# Editing a nanobody against a DUF6966 domain

The starting design was a 114-residue nanobody, modelled against a DUF6966 domain-containing protein from Micromonosporaceae.

Target sequence: MTRDGIRGGQQRVDVLLDRLTDAEERLHQLGDGHWANWLARDRARVAQGDAYGLEHLKQAFGGMGSINDAYPQDDGAIGATLADIHRLAAQLLADHQAADGPGVHRSPPR

Starting nanobody: QVQLVESGGGLVQVGGSLRLSCVVSGSDFNIDRIGWYRQAPGKRREMVADIIGDDYALYAGSVKGRFTISRDNAKKTSYLQMNNVKPEDTGVYYCRLKDGGSYWGQGTQVTVSS

Predicted starting complex, target first:
């Protein structure tokens, strides 16, 4: 029997949604409607329990032209907030995927 | 010591409904996250639905709107209600408990007949 009925995973979802709201506001203040709208659409998906919201949110991060290319982690409060968003989305997706992964045929290189 | 036992699988006609159950037994663990996965022969195991904490449900796009996941903490049970089933839903359905580690049941077969 759990004492509170609440788990760390649910806390991560709540924090992610809060961070997305913060980042959207700051991005609008900076005049960046593109990334603000991207985050807003994925926040709505996550709030509705659509796993694609987490997948699409992660697509905002990574290489050239990404949101973290535009706002690196050391770029003040917005960079730190976006880094938190990326970490939380990745954690929720990792918990979502099977620990042993799909065991589909792996051709040996021979 | 931790055991997950799925039940409720079987043959169901296209467009029909089926309810799966996963009973968790064992001592001294907290249920942080419990979910359902499925695997068709020759395919990778894929996520179907997770419930995180008490009431946040997360669904794969292929089942959202048709399947509903729930949990009953007092019974340590997760349910997967499958409505409007399609041939693509055929496979072995596994429940998974994520609580410090990852625990799997042995699976229950669902076969959607056309």
């Amino acid at each position: 029997m759990t004492r509170d009925g609440i788990r760390g995973g649910q806390q991560r979802v709540d924090v992610l949604l809060d961070r997305l709201t913060d980042a959207e506001e700051r991005l609008h203040q900076l005049g960046d409607g593109h990334w603000a709208n991207w985050l807003a659409r994925d926040r709505a998906r996550v709030a509705q329990g659509d796993a694609y919201g987490l997948e699409h949110l992660k697509q905002a991060f990574g290489g050239m032209g990404s949101i973290n290319d535009a706002y690196p982690q050391d770029d003040g409060a917005i960079g730190a907030t976006l880094a938190d968003i990326h970490r939380l989305a990745a954690q929720l997706l990792a918990d979502h995927q099977a620990a042993d992964g799909p065991g589909v045929h792996r051709s040996p290189p021979r | 010591q931790v055991q997950l036992v799925e039940s409720g699988g079987g043959l169901v006609q296209v467009g029909g409904s089926l309810r799966l159950s996963c009973v968790v037994s064992g001592s001294d663990f907290n249920i942080d996250r419990i979910g359902w996965y499925r695997q068709a022969p020759g395919k990778r195991r894929e996520m179907v639905a997770d419930i995180i904490g008490d009431d946040y449900a997360l669904y794969a796009g292929s089942v959202k709107g048709r399947f509903t996941i729930s949990r009953d903490n007092a019974k340590k049970t997760s349910y997967l209600q499958m409505n409007n089933v399609k041939p693509e839903d055929t496979g072995v359905y596994y429940c998974r408990l994520k609580d410090g580690g990852s625990y799997w049941g042995q699976g229950t077969q669902v076969t959607v007949s056309s």

Numbering runs sequentially along each chain, without an antibody scheme. Every complex described here was computed, as was every effect on binding, and nothing was measured.

The nanobody's CDR2 lay across the target's Gly9, Gln10 and Val13 and the turn around Gly49. CDR1 reached target Arg7 and Asp95, while CDR3 and framework residues met the stretch from Asp95 to Ala98. Each mutant was compared with its parent, the best design up to that point. Edited residues always belong to the nanobody.

## Mutant 1: Asp55Gln and Tyr56Met

In CDR2, Asp55 hydrogen-bonded to target Gln10. Tyr56 rested against target Val13, Val46 and Gly49 and hydrogen-bonded to the Val46 backbone. Predicted affinity fell sharply. The pose shifted, Gln55 only grazed Gln10, and Met56 kept just Val13. Methionine lacks tyrosine's ring and hydroxyl, a plausible cause, though the edits were not separated.

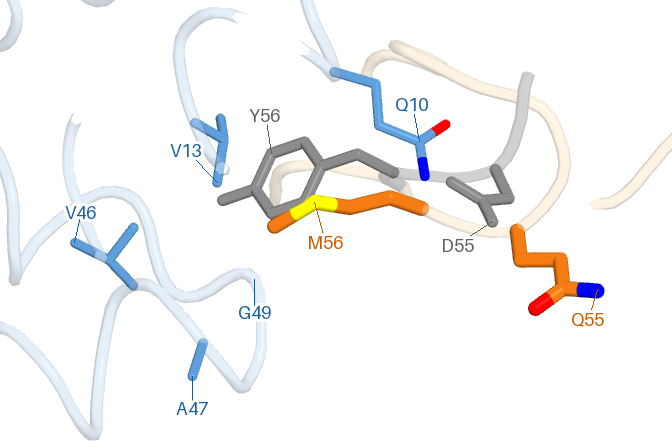
Tyr56Met and Asp55Gln near target Gln10, Val13, Val46 and Gly49, with old side chains gray, new ones orange and target residues blue. Only one of the repeated predictions is pictured each time, with dashes for its possible hydrogen bonds; the description keeps to bonds found in a majority of the models.

## Mutant 2: Arg33Lys and Tyr56Lys

Arg33 in CDR1 formed a salt bridge with target Asp95, and Tyr56 covered the Val13 and Val46 patch. Predicted affinity dropped steeply, and no reliable complex emerged. Lysine preserved the charge at 33 but introduced one at 56, where a largely nonpolar surface would probably accommodate it poorly.

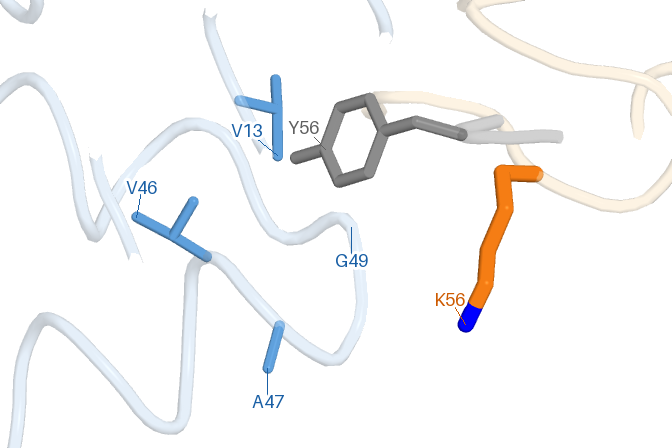
Tyr56Lys beside target Val13, Val46, Ala47 and Gly49.

## Mutant 3: Tyr56Lys and Ser102Arg

Replacement of the same tyrosine was paired with an edit at CDR3's Ser102, which had no consistent target contact. Again there was a large fall in predicted affinity, with the placement left uncertain. As the shared edit, Tyr56Lys became the likelier cause.

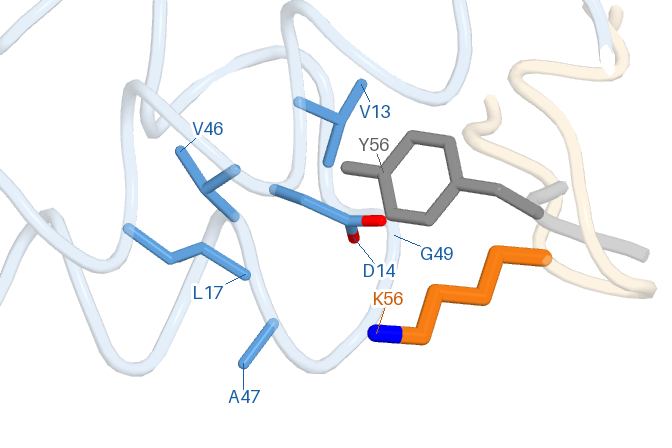
Tyr56Lys overlaid on the parent's pose, near target Val13, Val46 and Gly49.

## Mutant 4: Asp32Met

Asp32 in CDR1 lay against target Arg7 and hydrogen-bonded to the Gly9 backbone. This edit alone lowered predicted affinity greatly and left no dependable pose. A long, nonpolar side chain may have been a poor fit for this polar spot.

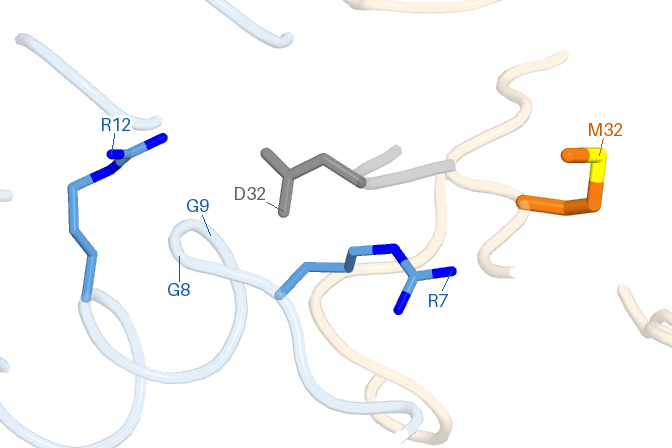
Asp32Met overlaid on the parent's pose, near target Arg7, Gly9 and Arg12.

## Mutant 5: Asn30Met and Leu58Arg

Asn30 in CDR1 had no regular partner, whereas Leu58 in CDR2 nestled among target Gly49, Ala51, Leu54 and His96. Predicted affinity was about unchanged, and the parent was kept. The nanobody, however, bound in a different pose. Arg58 formed a salt bridge with target Asp22 and a hydrogen bond with Thr81, close to the like-charged Arg19, while Met30 remained free. The tie therefore gave no evidence that arginine suited the leucine's site.

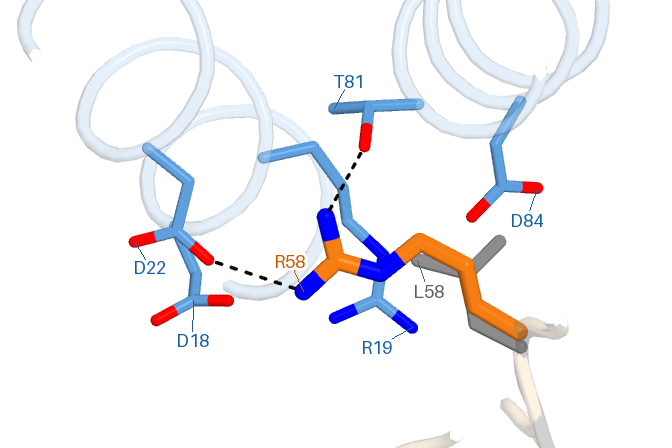
Leu58Arg near target Arg19, Asp22 and Thr81, with the parent overlaid on the new pose.

## Mutant 6: Arg33Lys and Leu58Glu

These edits replaced the partner of target Asp95 and the leucine beside target Ala51 and Leu54. The result was much lower predicted affinity and no trustworthy arrangement. Burying glutamate's charge would probably be costly, although Arg33Lys could have contributed.

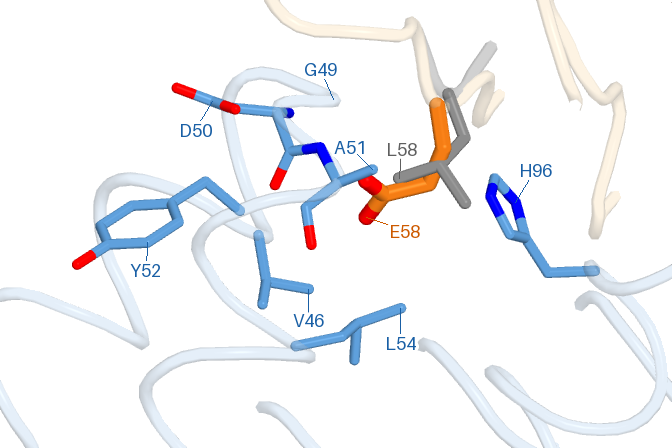
Leu58Glu overlaid on the parent's pose, among target Gly49, Ala51, Leu54 and His96.

## Mutant 7: Ile31Leu and Arg33Phe

Ile31 in CDR1 made no lasting target contact, while Arg33 paired with target Asp95. Predicted affinity fell a long way. In a shifted pose, Leu31 stayed uninvolved, Phe33 merely brushed target Ile6 and Arg7, and CDR2 lost contacts with Gln10. The rigid ring apparently gained little in exchange for the salt bridge, though Ile31Leu might also have disturbed the loop.

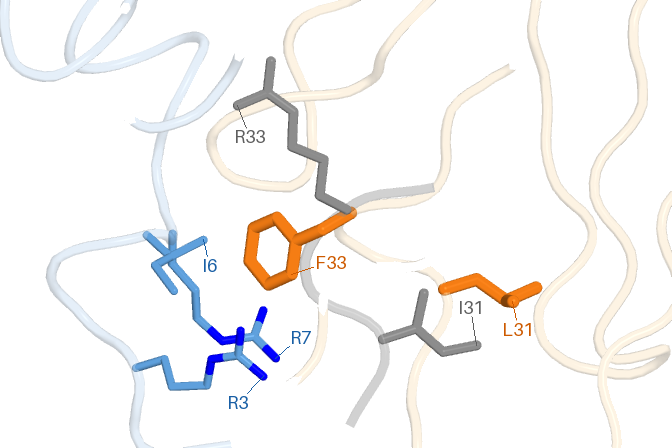
Arg33Phe and Ile31Leu near target Arg3, Ile6 and Arg7, with the parent overlaid on the new pose.

## Mutant 8: Asp32Thr and Tyr59Gln

Asp32 met target Arg7 and Gly9, and Tyr59 in CDR2 made backbone-to-backbone hydrogen bonds with target Gly49 and Ala51. Predicted affinity held roughly level, so the parent stayed. Gln59 kept those bonds, which need no particular side chain. Thr32 only skimmed target Ile6, but a shift brought nanobody Asp50 and Ile52 against target His96, perhaps compensating. Aspartate at 32 was thus not indispensable.

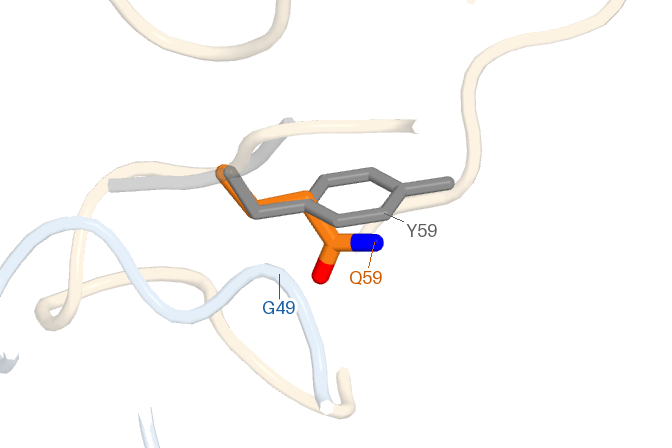
Tyr59Gln beside target Gly49, with the parent overlaid on the new pose.

## Mutant 9: Gly53Val

Gly53 in CDR2 lay just within reach of target Gln10. With valine there, predicted affinity fell. Val53 pressed against target Ile6 and Gln10, but the pose moved, and nanobody contacts with Arg7 and Asp95 were lost. The loop may have needed glycine's small size or backbone freedom.

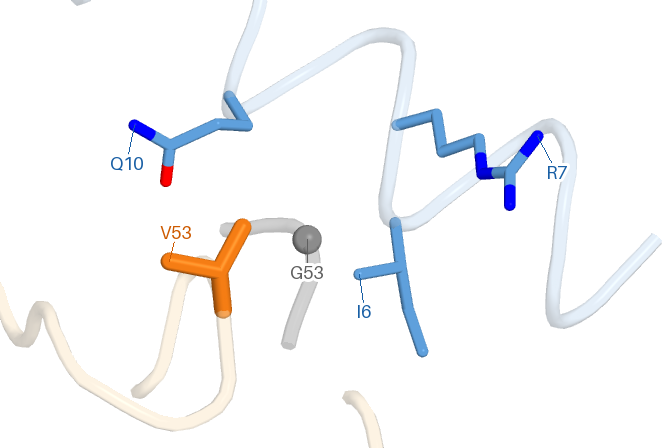
Gly53Val beside target Ile6, Arg7 and Gln10.

## Mutant 10: Asp55Asn

Asp55, hydrogen-bonded to target Gln10, became its neutral amide. There was no clear change in predicted affinity, and the edit was not retained. Asn55 touched Gln10 only lightly, while nanobody Asp32 gained a salt bridge to target Arg12. The original bond seemed dispensable, which pointed toward Tyr56Met as the larger problem in mutant 1.

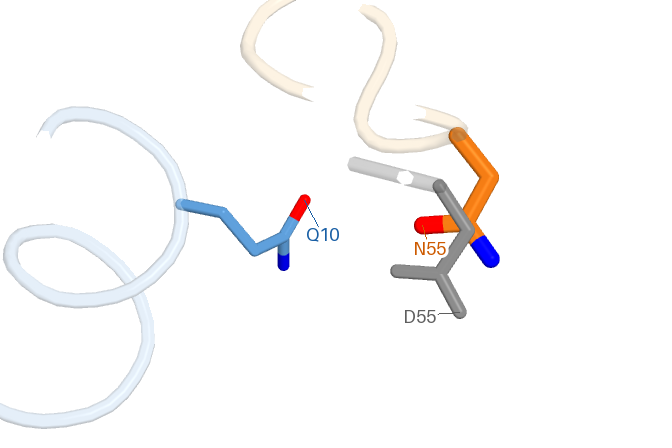
Asp55Asn beside target Gln10.

## Mutant 11: Tyr56Ile

Here the tyrosine spanning target Val13, Val46 and Gly49 was replaced on its own. Predicted affinity plunged, and the complex could not be modelled with confidence. Hydrophobicity alone was evidently insufficient. Like methionine and lysine, isoleucine lacked the flat ring and the hydroxyl that probably supplied the bond to Val46.

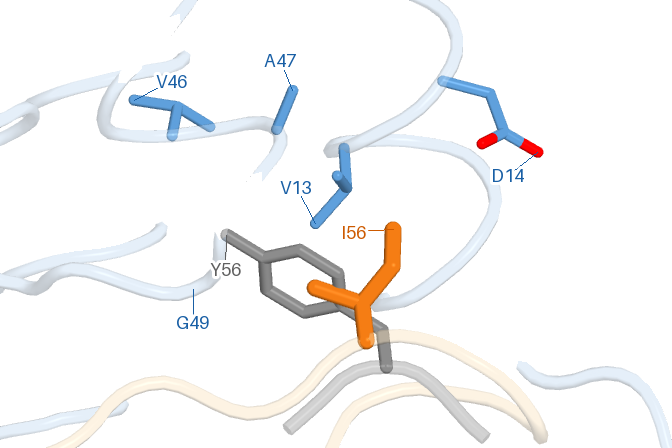
Tyr56Ile overlaid on the parent's pose, near target Val13, Val46 and Gly49.

## Mutant 12: Lys98Arg

Lys98 in CDR3 leaned against target Asp95. Predicted affinity rose, and this mutant became the parent. Arg98 kept the contact and added a hydrogen bond to the Asp95 backbone, probably helped by its longer reach and extra donors. As the pose shifted, nanobody Asp50 and Ile52 engaged target His96, while Arg33 gave up its salt bridge to Asp95.

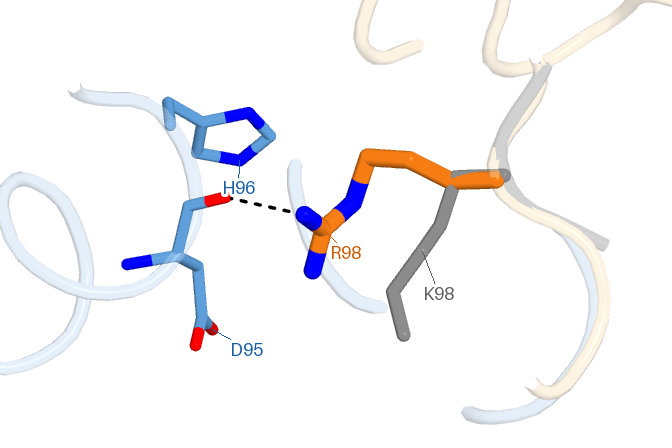
Lys98Arg near target Asp95 and His96, with the previous parent overlaid on the new pose.

## Mutant 13: Asp32Pro and Gly53Pro

In the new parent, Asp32 and Gly53 only grazed target Ile6 and Gln10, respectively. The two prolines lowered predicted affinity. Pro32 found no stable partner, and Pro53 met target Asp95 in a shifted pose. Nanobody Tyr37 and Asp54 lost hydrogen bonds to target His96 and Gln10. Proline restricts the backbone, so either loop may have been distorted.

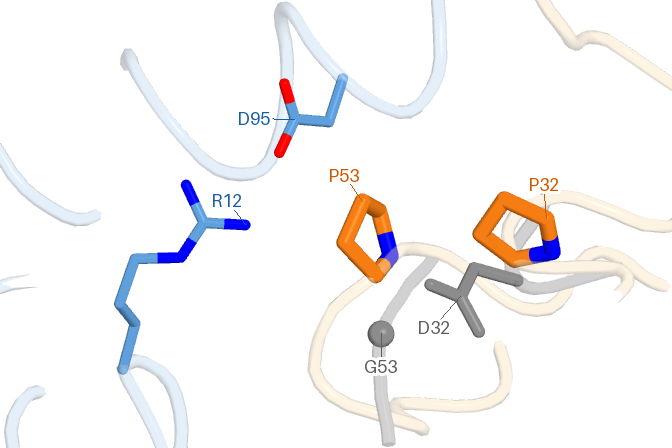
Gly53Pro and Asp32Pro with target Arg12 and Asp95, the parent overlaid on the new pose.

## Mutant 14: Arg33Tyr and Tyr56Ile

Arg33 now hovered along target residues Asp4 to Gly9. Tyr56 lay against target Gln10, Val13 and Gly49, still bonded to Val46. A steep fall in predicted affinity followed, with no convincing pose. Tyr56Ile had done as much alone in the earlier parent, so little could be learned about Tyr33.

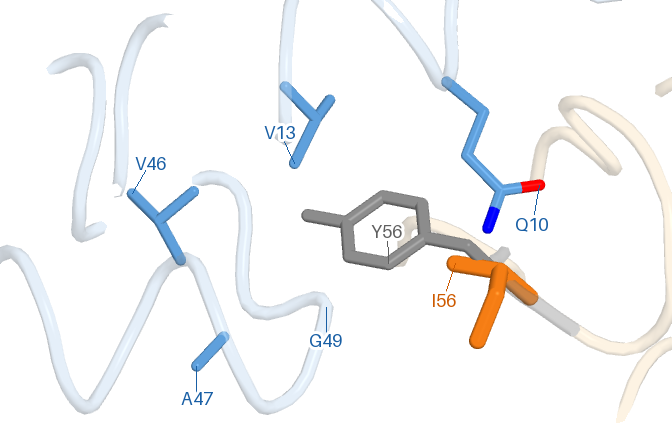
Tyr56Ile overlaid on the parent's pose, near target Gln10, Val13, Val46 and Gly49.

## Mutant 15: Leu58Ala and Arg98Asp

Leu58 filled the space by target Ala51, Leu54 and His96, and Arg98 bonded to target Asp95. Predicted affinity fell heavily, and the nanobody's position became uncertain. Alanine would leave a gap and aspartate would face a like charge, so either could have been responsible.

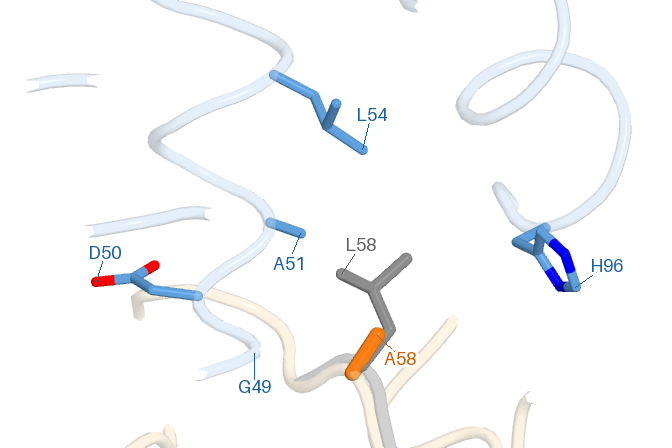
Leu58Ala overlaid on the parent's pose, among target Gly49, Ala51, Leu54 and His96.

## Mutant 16: Ile52Leu and Gly100Tyr

Ile52 in CDR2 touched target Gly9, Gln10 and His96, while Gly100 in CDR3 had no steady partner. Together the edits raised predicted affinity, and both were carried forward. Leu52 kept those neighbors and added a backbone-to-backbone hydrogen bond with Gln10, perhaps because its branch point lies farther from the main chain. Tyr100 brushed target Arg3, and nanobody Arg96 gained a salt bridge to target Asp100. Neither edit could be credited alone.

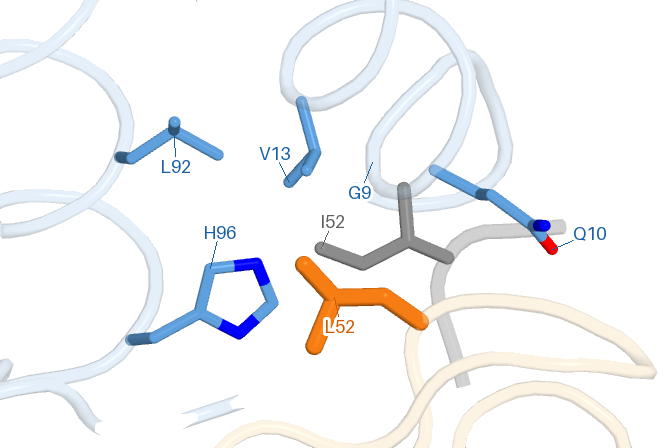
Ile52Leu among target Gly9, Gln10, Val13, Leu92 and His96.

## Mutant 17: Arg33Leu

Arg33 by now made only glancing contact with target Ile6 and Arg7. Predicted affinity rose with leucine, which was retained. Leu33 settled against both residues, and nanobody Asp55 gained a backbone hydrogen bond to target Gln10, although the bridge to target Asp100 disappeared. Leucine probably matched Ile6 and the aliphatic stem of Arg7 while removing a like charge. The bulkier phenylalanine had been tried in a different setting, alongside another edit and while Arg33 still paired with Asp95.

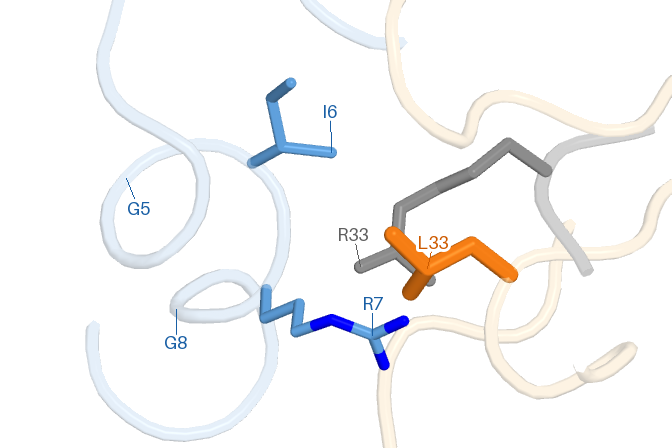
Arg33Leu beside target Gly5, Ile6, Arg7 and Gly8.

## What the predictions favor

Mutant 17 was the best design overall, carrying Arg33Leu, Ile52Leu, Lys98Arg and Gly100Tyr. Its interface was confidently modelled, and its predicted affinity was far above that of the start.

Final nanobody: QVQLVESGGGLVQVGGSLRLSCVVSGSDFNIDLIGWYRQAPGKRREMVADILGDDYALYAGSVKGRFTISRDNAKKTSYLQMNNVKPEDTGVYYCRLRDYGSYWGQGTQVTVSS

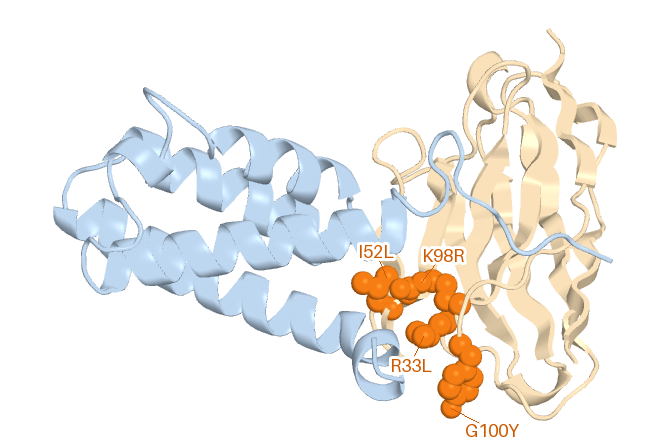
The final complex, with the target pale blue, the nanobody pale orange and the altered side chains as orange spheres.

The predictions favored a CDR2 core of Tyr56 over target Val13 and bonded to Val46, Leu58 against Ala51, Leu54 and His96, and Leu52 between Gly9 and His96. Backbone bonds to target Gln10, Gly49 and Ala51 supported this core, and positions 55 and 59 tolerated the amides tried. Nanobody Tyr37 and Asp50 hydrogen-bonded to target His96, and Lys64 to Gln48.

The target's N-terminal end suited a nonpolar side chain surrounded by polar ones. Leu33 covered Ile6 and Arg7, nanobody Asn30, Asp32 and Asp99 bonded to Arg7, and Tyr100 bonded to Arg3. Arginine was preferred to lysine at 98, although its Asp95 contact was not among the final model's steady ones.

The changes to avoid were replacing Tyr56 with a nonaromatic residue, enlarging Gly53 and placing methionine at 32. Paired edits also argued, less firmly, against shrinking or charging Leu58 and against an acid at 98.